# Reading a minibinder's interface with a sigma factor

The target is a sigma factor from Bacillota, possibly just one domain of the protein.

Target sequence: MENLEKELATDDLFVKVEGMFYHYENLKKEITYIDEEIEFIEQDYLGCGSIEYSERVQTSTNISSSIEREIIQKQKQIEFLEKEKRKKERDLKRIERAKANFNREEEEMFKIRYLLKIKDWKVYGDKMNVGKDTYYSIRDNMIYKSMSTMYPFYNFKNTAMEGILNF

Our starting design is a 69-residue minibinder: PNFKGIDVSSLSEDELIDLLEDLAKAFGGVTAEDIMDFLFDKFDLTTEEEVLNDPEAREMVQQMVKALQ

Structure prediction before any mutation:
Amino acid sequence: MENLEKELATDDLFVKVEGMFYHYENLKKEITYIDEEIEFIEQDYLGCGSIEYSERVQTSTNISSSIEREIIQKQKQIEFLEKEKRKKERDLKRIERAKANFNREEEEMFKIRYLLKIKDWKVYGDKMNVGKDTYYSIRDNMIYKSMSTMYPFYNFKNTAMEGILNF
Amino acid sequence: PNFKGIDVSSLSEDELIDLLEDLAKAFGGVTAEDIMDFLFDKFDLTTEEEVLNDPEAREMVQQMVKALQ
Repeated sequence: MENLEKELATDDLFVKVEGMFYHYENLKKEITYIDEEIEFIEQDYLGCGSIEYSERVQTSTNISSSIEREIIQKQKQIEFLEKEKRKKERDLKRIERAKANFNREEEEMFKIRYLLKIKDWKVYGDKMNVGKDTYYSIRDNMIYKSMSTMYPFYNFKNTAMEGILNF
Repeated sequence: PNFKGIDVSSLSEDELIDLLEDLAKAFGGVTAEDIMDFLFDKFDLTTEEEVLNDPEAREMVQQMVKALQ
């Protein structure tokens, strides 16, 4: 069964890479949103400190323990968000590596199909003077090339690693 | 490099980094960073320190070592 899952993983990588191209601009926005959320938590953290300072006047032992728990909770929130940001930044870096290897035909495909989200092959075909079969050949070859650039370890030639790599 | 007898679970962080470089050379066509990126994805990790100290990631590296023996 590992061999069947291995073959399906190759098809899954094609779909994953094309999906990453479709969501390229959203990925950039999501990173910005995470930065804004971290900043908000940090500002609320300062405000929470002010609230806890008022409670400290009433019962100093309880206020100190409450402040410590709040600081730990906010730190964990920030750590989670920074982890999510690092995952997205790695994916963005992968896409940028693939884009650096695009020729002119592939750059235009990326722009029309994935940035502008125009799937009608005729739009690209009219601009680039190519037919339908050539359009899909360019798209497919672009994705296959990108799979190798974005996930080089997955396209490894060493057969000793084949069973390991399909996870 | 000789991979026989390596116990990945007992390596220091620096020794594991050196091992990843040796594995990349033995596999050919990939870098240690490429192996690290695979481990990041496989085990939902985001920093080098996390990978170097994750028991499941170390076990996967042990399997890579065994595959090359």

It sits across two target surfaces. The binder's F27, V30, I35, F38 and M64 gather around a greasy patch that includes target P152, F153, F156 and M161. Its D41, D44 and T46 face a positively charged target helix carrying K83, R86, K87, R90 and R94.

All structures and binding effects here are model predictions, and experiments might show something different. Each step edits the reference, meaning the best design so far, and is compared with it.

## Helix 2 and helix 4

Step 1. The binder's D41, in helix 2, forms salt bridges with target R90 and R94. What does D41G do?

Prediction: A loss. Glycine only grazes R90, and binder F38 leaves target Y154. A new bridge from binder D34 to target R97 apparently cannot replace the missing charge pairing.

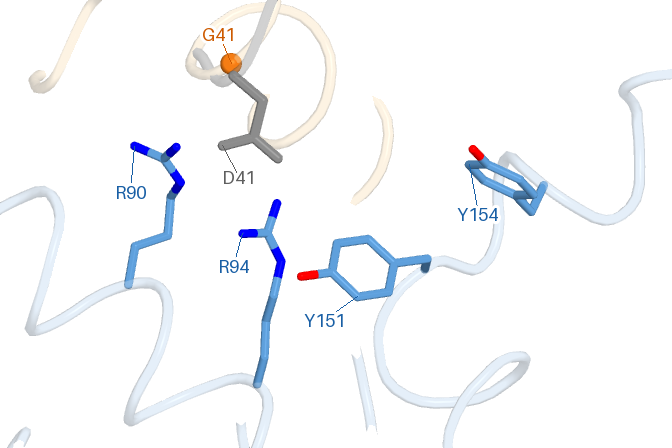
D41G near target R90 and R94, with the old side chain gray, the new one orange and target residues blue. Here and below, any dashes link polar atoms that lie close in one sampled model; the text follows the consensus of the predictions, so the two can differ.

Step 2. M64, in helix 4, rests against target F153 and M161. How does M64Q fare?

Prediction: It comes out far behind. The model cannot place the binder reliably, so there are no contacts to interpret. A polar amide may be poorly suited to these greasy surroundings.

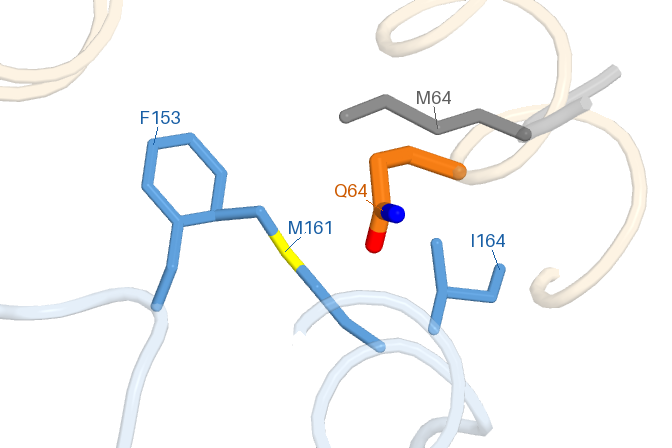
M64Q with target F153, M161 and I164.

Step 3. Next door, binder Q63 just brushes target I164. What about Q63K?

Prediction: A gain, and this becomes the reference. K63 lies against target F167, although binder A67 loses touch with target A160. Lysine's long hydrocarbon stem may suit the aromatic ring.

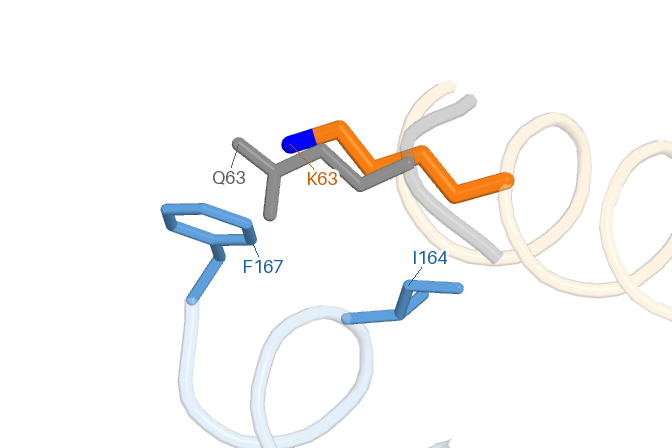
Q63K with target I164 and F167.

## Helix 2 and the loop that follows

Step 4. D34, in helix 2, touches target P152. D44, in the loop, makes a backbone hydrogen bond to target K83 and a salt bridge with K87. What happens with D34Y/D44G?

Prediction: A large loss. Y34 meets R97 and P152, G44 hardly reaches K83, and binder D37 loses its bridge to target R90. Removing acids beside a basic helix is a plausible cause, but this step cannot separate the edits.

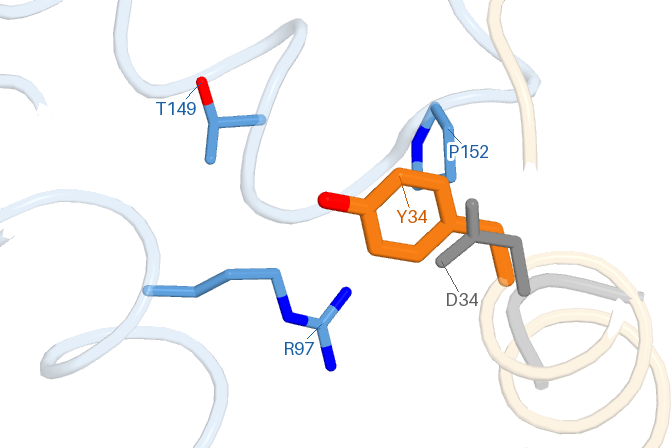
The D34Y edit with target R97, T149 and P152.

Step 5. Back at binder D41, partner of target R90 and R94, what does D41W bring?

Prediction: It is expected to be very harmful. Tryptophan trades the bridges for contact with target Y151, while binder V30 and M64 lose target F156 and F153, respectively. Its bulk may disturb the wider fit.

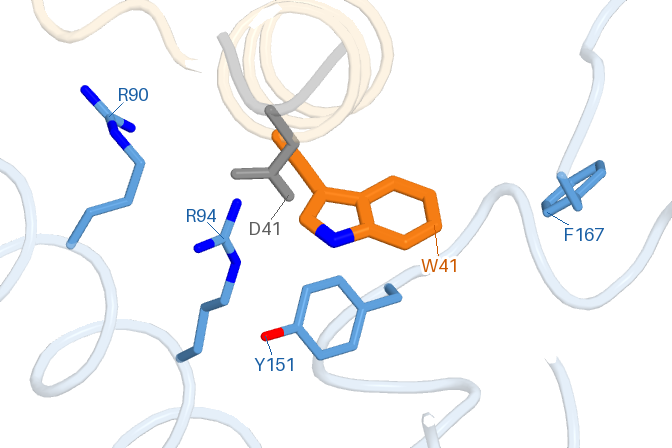
D41W with target R90, R94, Y151 and F167.

Step 6. And D41Y, which puts a ring with a hydroxyl in place of the same bridging aspartate?

Prediction: This falls far behind too. Y41 touches target K16 and Y151. Binder D37 gains a bridge to target R94, but D44 loses its backbone bond to target K83. All three replacements lack negative charge, which seems to be what this spot needs.

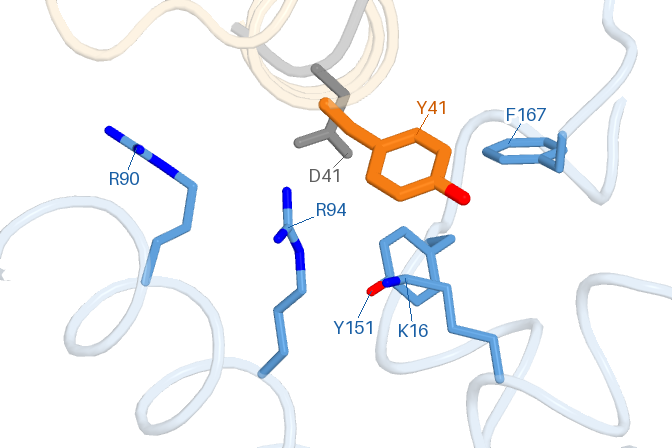
D41Y with target K16, R90, R94 and Y151.

Step 7. In the reference, K42 of helix 2 hydrogen-bonds to the backbone of target N166, and D44 holds target K83 and K87. How does K42L/D44G compare?

Prediction: The pair comes out behind. L42 meets target M1 and L4, and G44 only skims K87. Binder D41 gains a hydrogen bond to target Y154, while V30 loses target F156. Either lost polar anchor could be responsible.

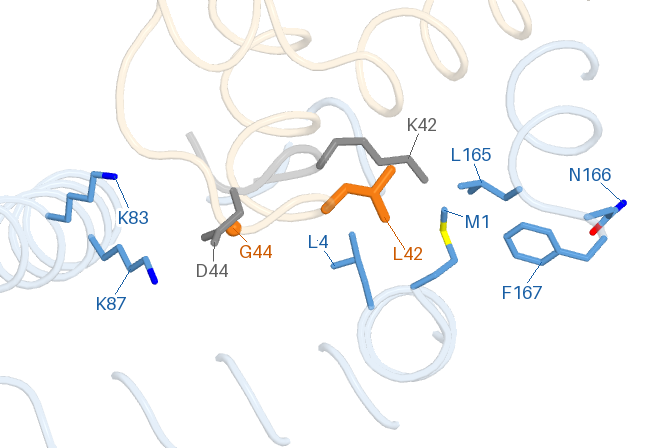
K42L/D44G with target M1, L4, K83, K87 and N166.

Step 8. I35, in helix 2, sits against target F153. Does the isomer swap I35L matter?

Prediction: It is helpful, and the reference now carries Q63K/I35L. L35 still touches F153, which gains binder D34 as a neighbor and loses M64. Leucine generally favors helices more than isoleucine does, and its shape may fit the ring better.

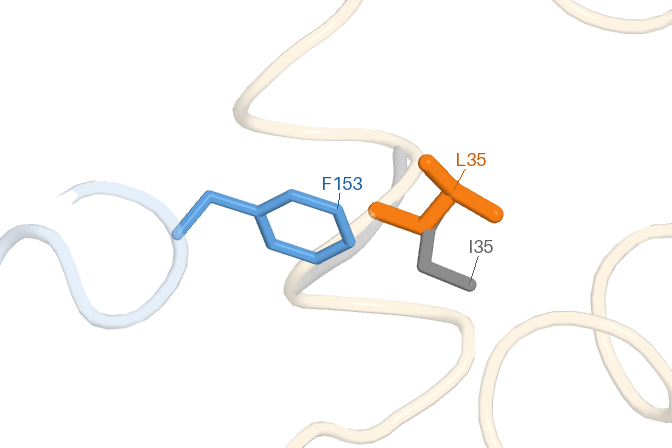
I35L beside target F153.

Step 9. F40, in helix 2, leans on target R90. D44 now bridges both target K83 and K87 and retains its backbone bond. What comes of F40Y/D44V?

Prediction: A large loss. Y40 stays on R90, V44 makes only nonpolar contact with K87, and binder D34 leaves target F153. The missing loop charge is a likely contributor, though the tyrosine may share the blame.

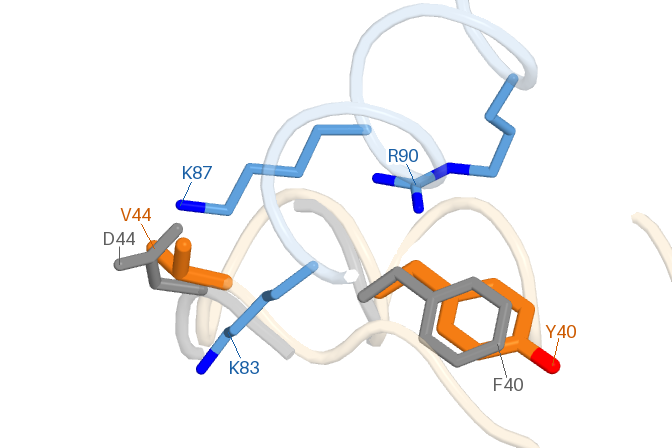
F40Y/D44V with target K83, K87 and R90.

Step 10. What if F40V alone changes the binder's contact with target R90?

Prediction: The design drops far behind. Valine still reaches R90, but binder D44 loses its backbone bond to target K83. A short, branched side chain may cover the arginine poorly and unsettle the end of the helix.

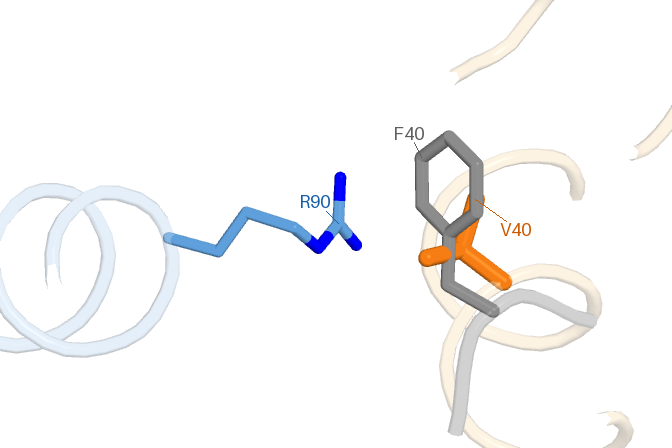
F40V beside target R90.

Step 11. In helix 2, E33 forms a salt bridge with target K93. D34 now bridges target R97 and touches P152 and F153. What is the effect of E33T/D34Y?

Prediction: The combination is very harmful in the model. T33 finds no lasting partner, and Y34 rests against R97 and P152 without a salt bridge. Lost charge pairing at either position could explain it.

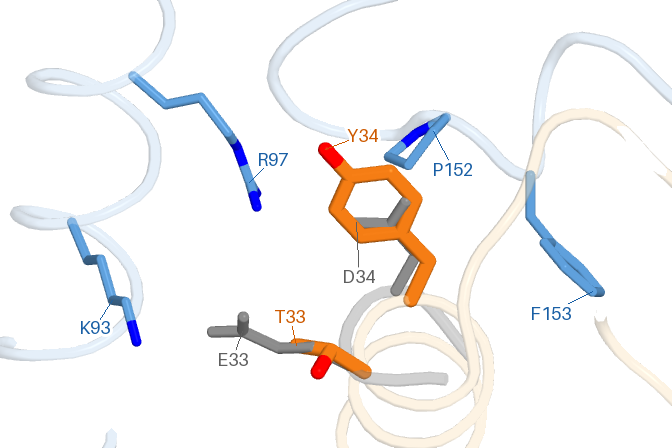
E33T/D34Y with target K93, R97, P152 and F153.

Step 12. Binder K42 bonds to the backbone of target N166. Glutamine can also donate hydrogen bonds, so how does K42Q do?

Prediction: A loss. Q42 drops the bond and only brushes target Y154, while binder F38 shifts from target F167 to Y154. Neither leucine nor glutamine keeps the N166 link, suggesting that lysine's reach or charge matters.

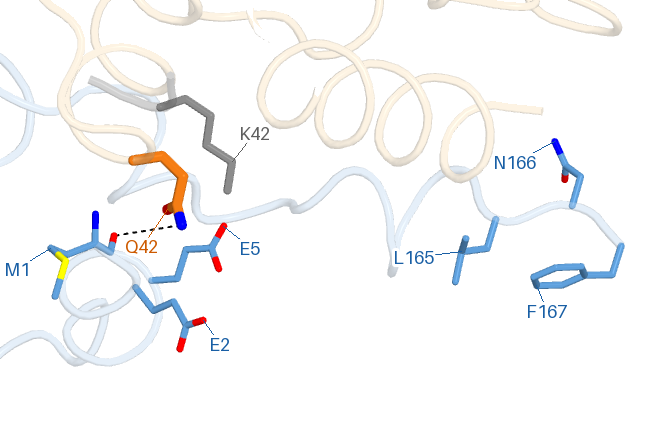
K42Q with target L165, N166 and F167.

Step 13. What does D34Y do by itself, replacing the binder's contact with target R97, P152 and F153?

Prediction: It comes out far behind. Y34 still touches R97 and P152, but the salt bridge and F153 contact go, and binder F38 leaves target F167. A small acid seems to suit this border between charged and greasy surfaces. D34Y alone could account for the loss in step 11, and perhaps step 4.

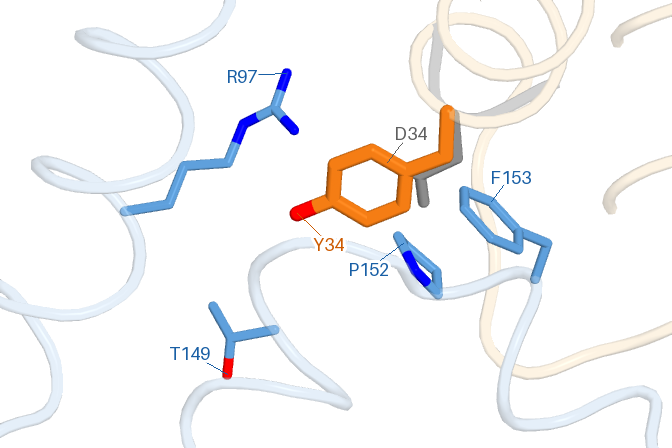
D34Y with target R97, P152 and F153.

## Helix 1 and the aromatic patch

Step 14. F27, in helix 1, nestles against target F153, F156 and M161. What follows from F27R?

Prediction: A large loss. R27 hydrogen-bonds to the backbone of target P152 and touches F153 and F167. Binder V30, D34 and F38 lose target F156, F153 and F167, respectively. A charge in this greasy patch probably disrupts the packing around it.

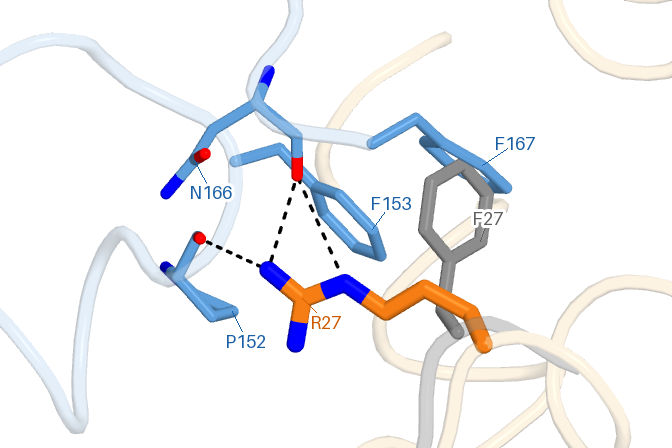
F27R with target P152, F153 and F167, the old binder overlaid on the new pose.

Step 15. And F27I, which offers the same three target residues a nonpolar side chain?

Prediction: It is harmful, though less so than arginine. I27 keeps F153 and F156 but misses M161. The site appears to favor phenylalanine's size as well as its greasiness.

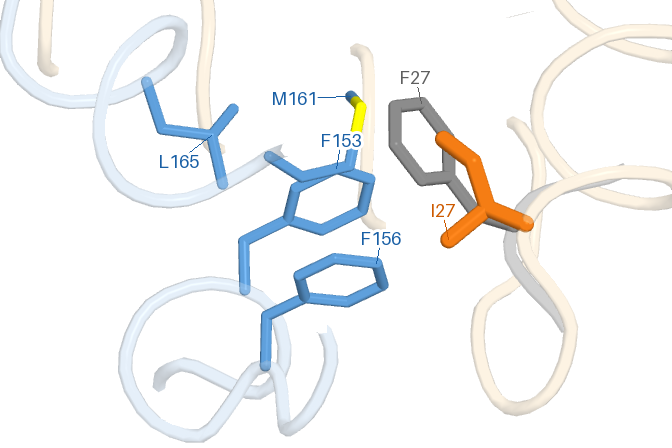
F27I with target F153, F156 and M161.

## Facing the basic helix

Step 16. Binder D41 pairs with target R90 and R94, and D44 with target K83 and K87. Where does D41F/D44S land?

Prediction: Far behind. No trustworthy binding arrangement emerges. That fits the earlier losses on removing these acids, but neither edit's share can be isolated.

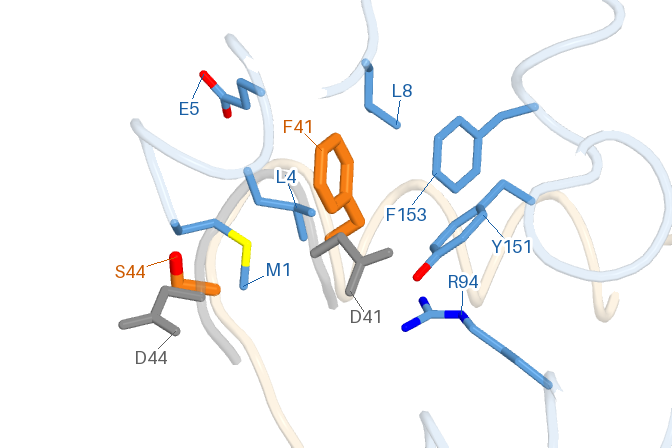
D41F/D44S with target residues including R94, Y151 and F153.

Step 17. In helix 2, D37 forms a salt bridge with target R90, and F40 lies against the same arginine. What does D37N/F40M do?

Prediction: A gain, giving a new reference. N37 and M40 both touch R90, and the bridge from position 37 is gone. Flexible methionine may follow the arginine's stem well, but the contacts do not explain the gain, and neither edit was tried alone.

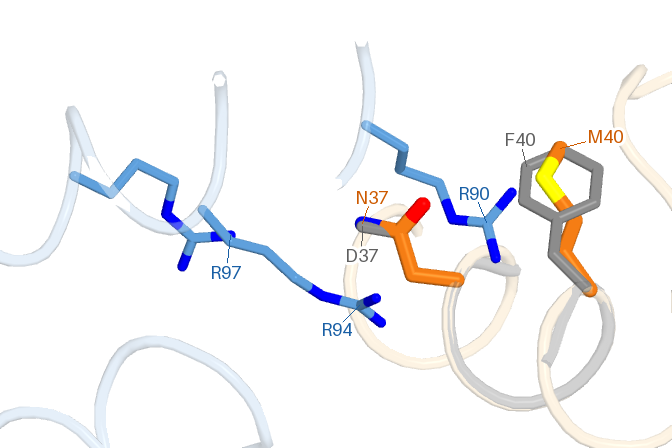
D37N/F40M with target R90, R94 and R97.

## The resulting design

The best design carries I35L/D37N/F40M/Q63K. It is a large predicted gain over the start, with a confidently modelled interface.

Final sequence: PNFKGIDVSSLSEDELIDLLEDLAKAFGGVTAEDLMNFLMDKFDLTTEEEVLNDPEAREMVQKMVKALQ

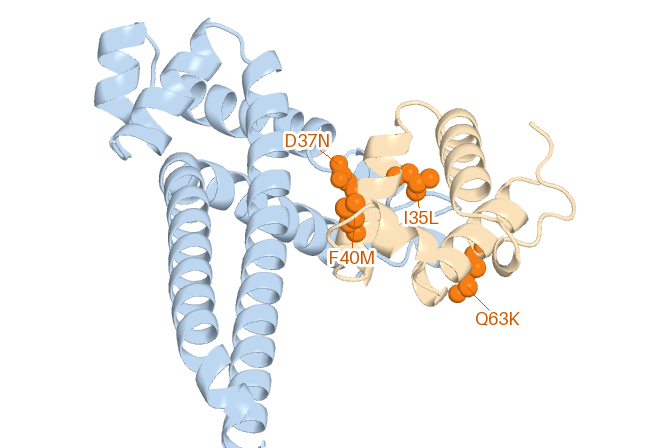
The final complex, with the target pale blue, the binder pale orange and the changed side chains as orange spheres.

## What this target wants

Against the patch around target F153, the predictions favor nonpolar binder side chains: phenylalanine at 27, leucine at 35 and methionine over glutamine at 64. V30 and F38 also line this patch, though neither was edited. At its edge, lysine is favored at 42, bonding to the backbone of target N166, and at 63, although that residue's contact with target F167 does not persist in the final model.

Along the basic helix, the predictions favor aspartate at binder 41 for target R90 and R94, and at 34 for R97. D44 and E33 also look worth keeping, but they changed only alongside other edits. Not every acid is needed: asparagine at 37 is favored together with methionine at 40.

The predictions argue against aromatic rings at binder 34 or 41, glycine at 41, valine at 40, and a charged or smaller side chain at 27.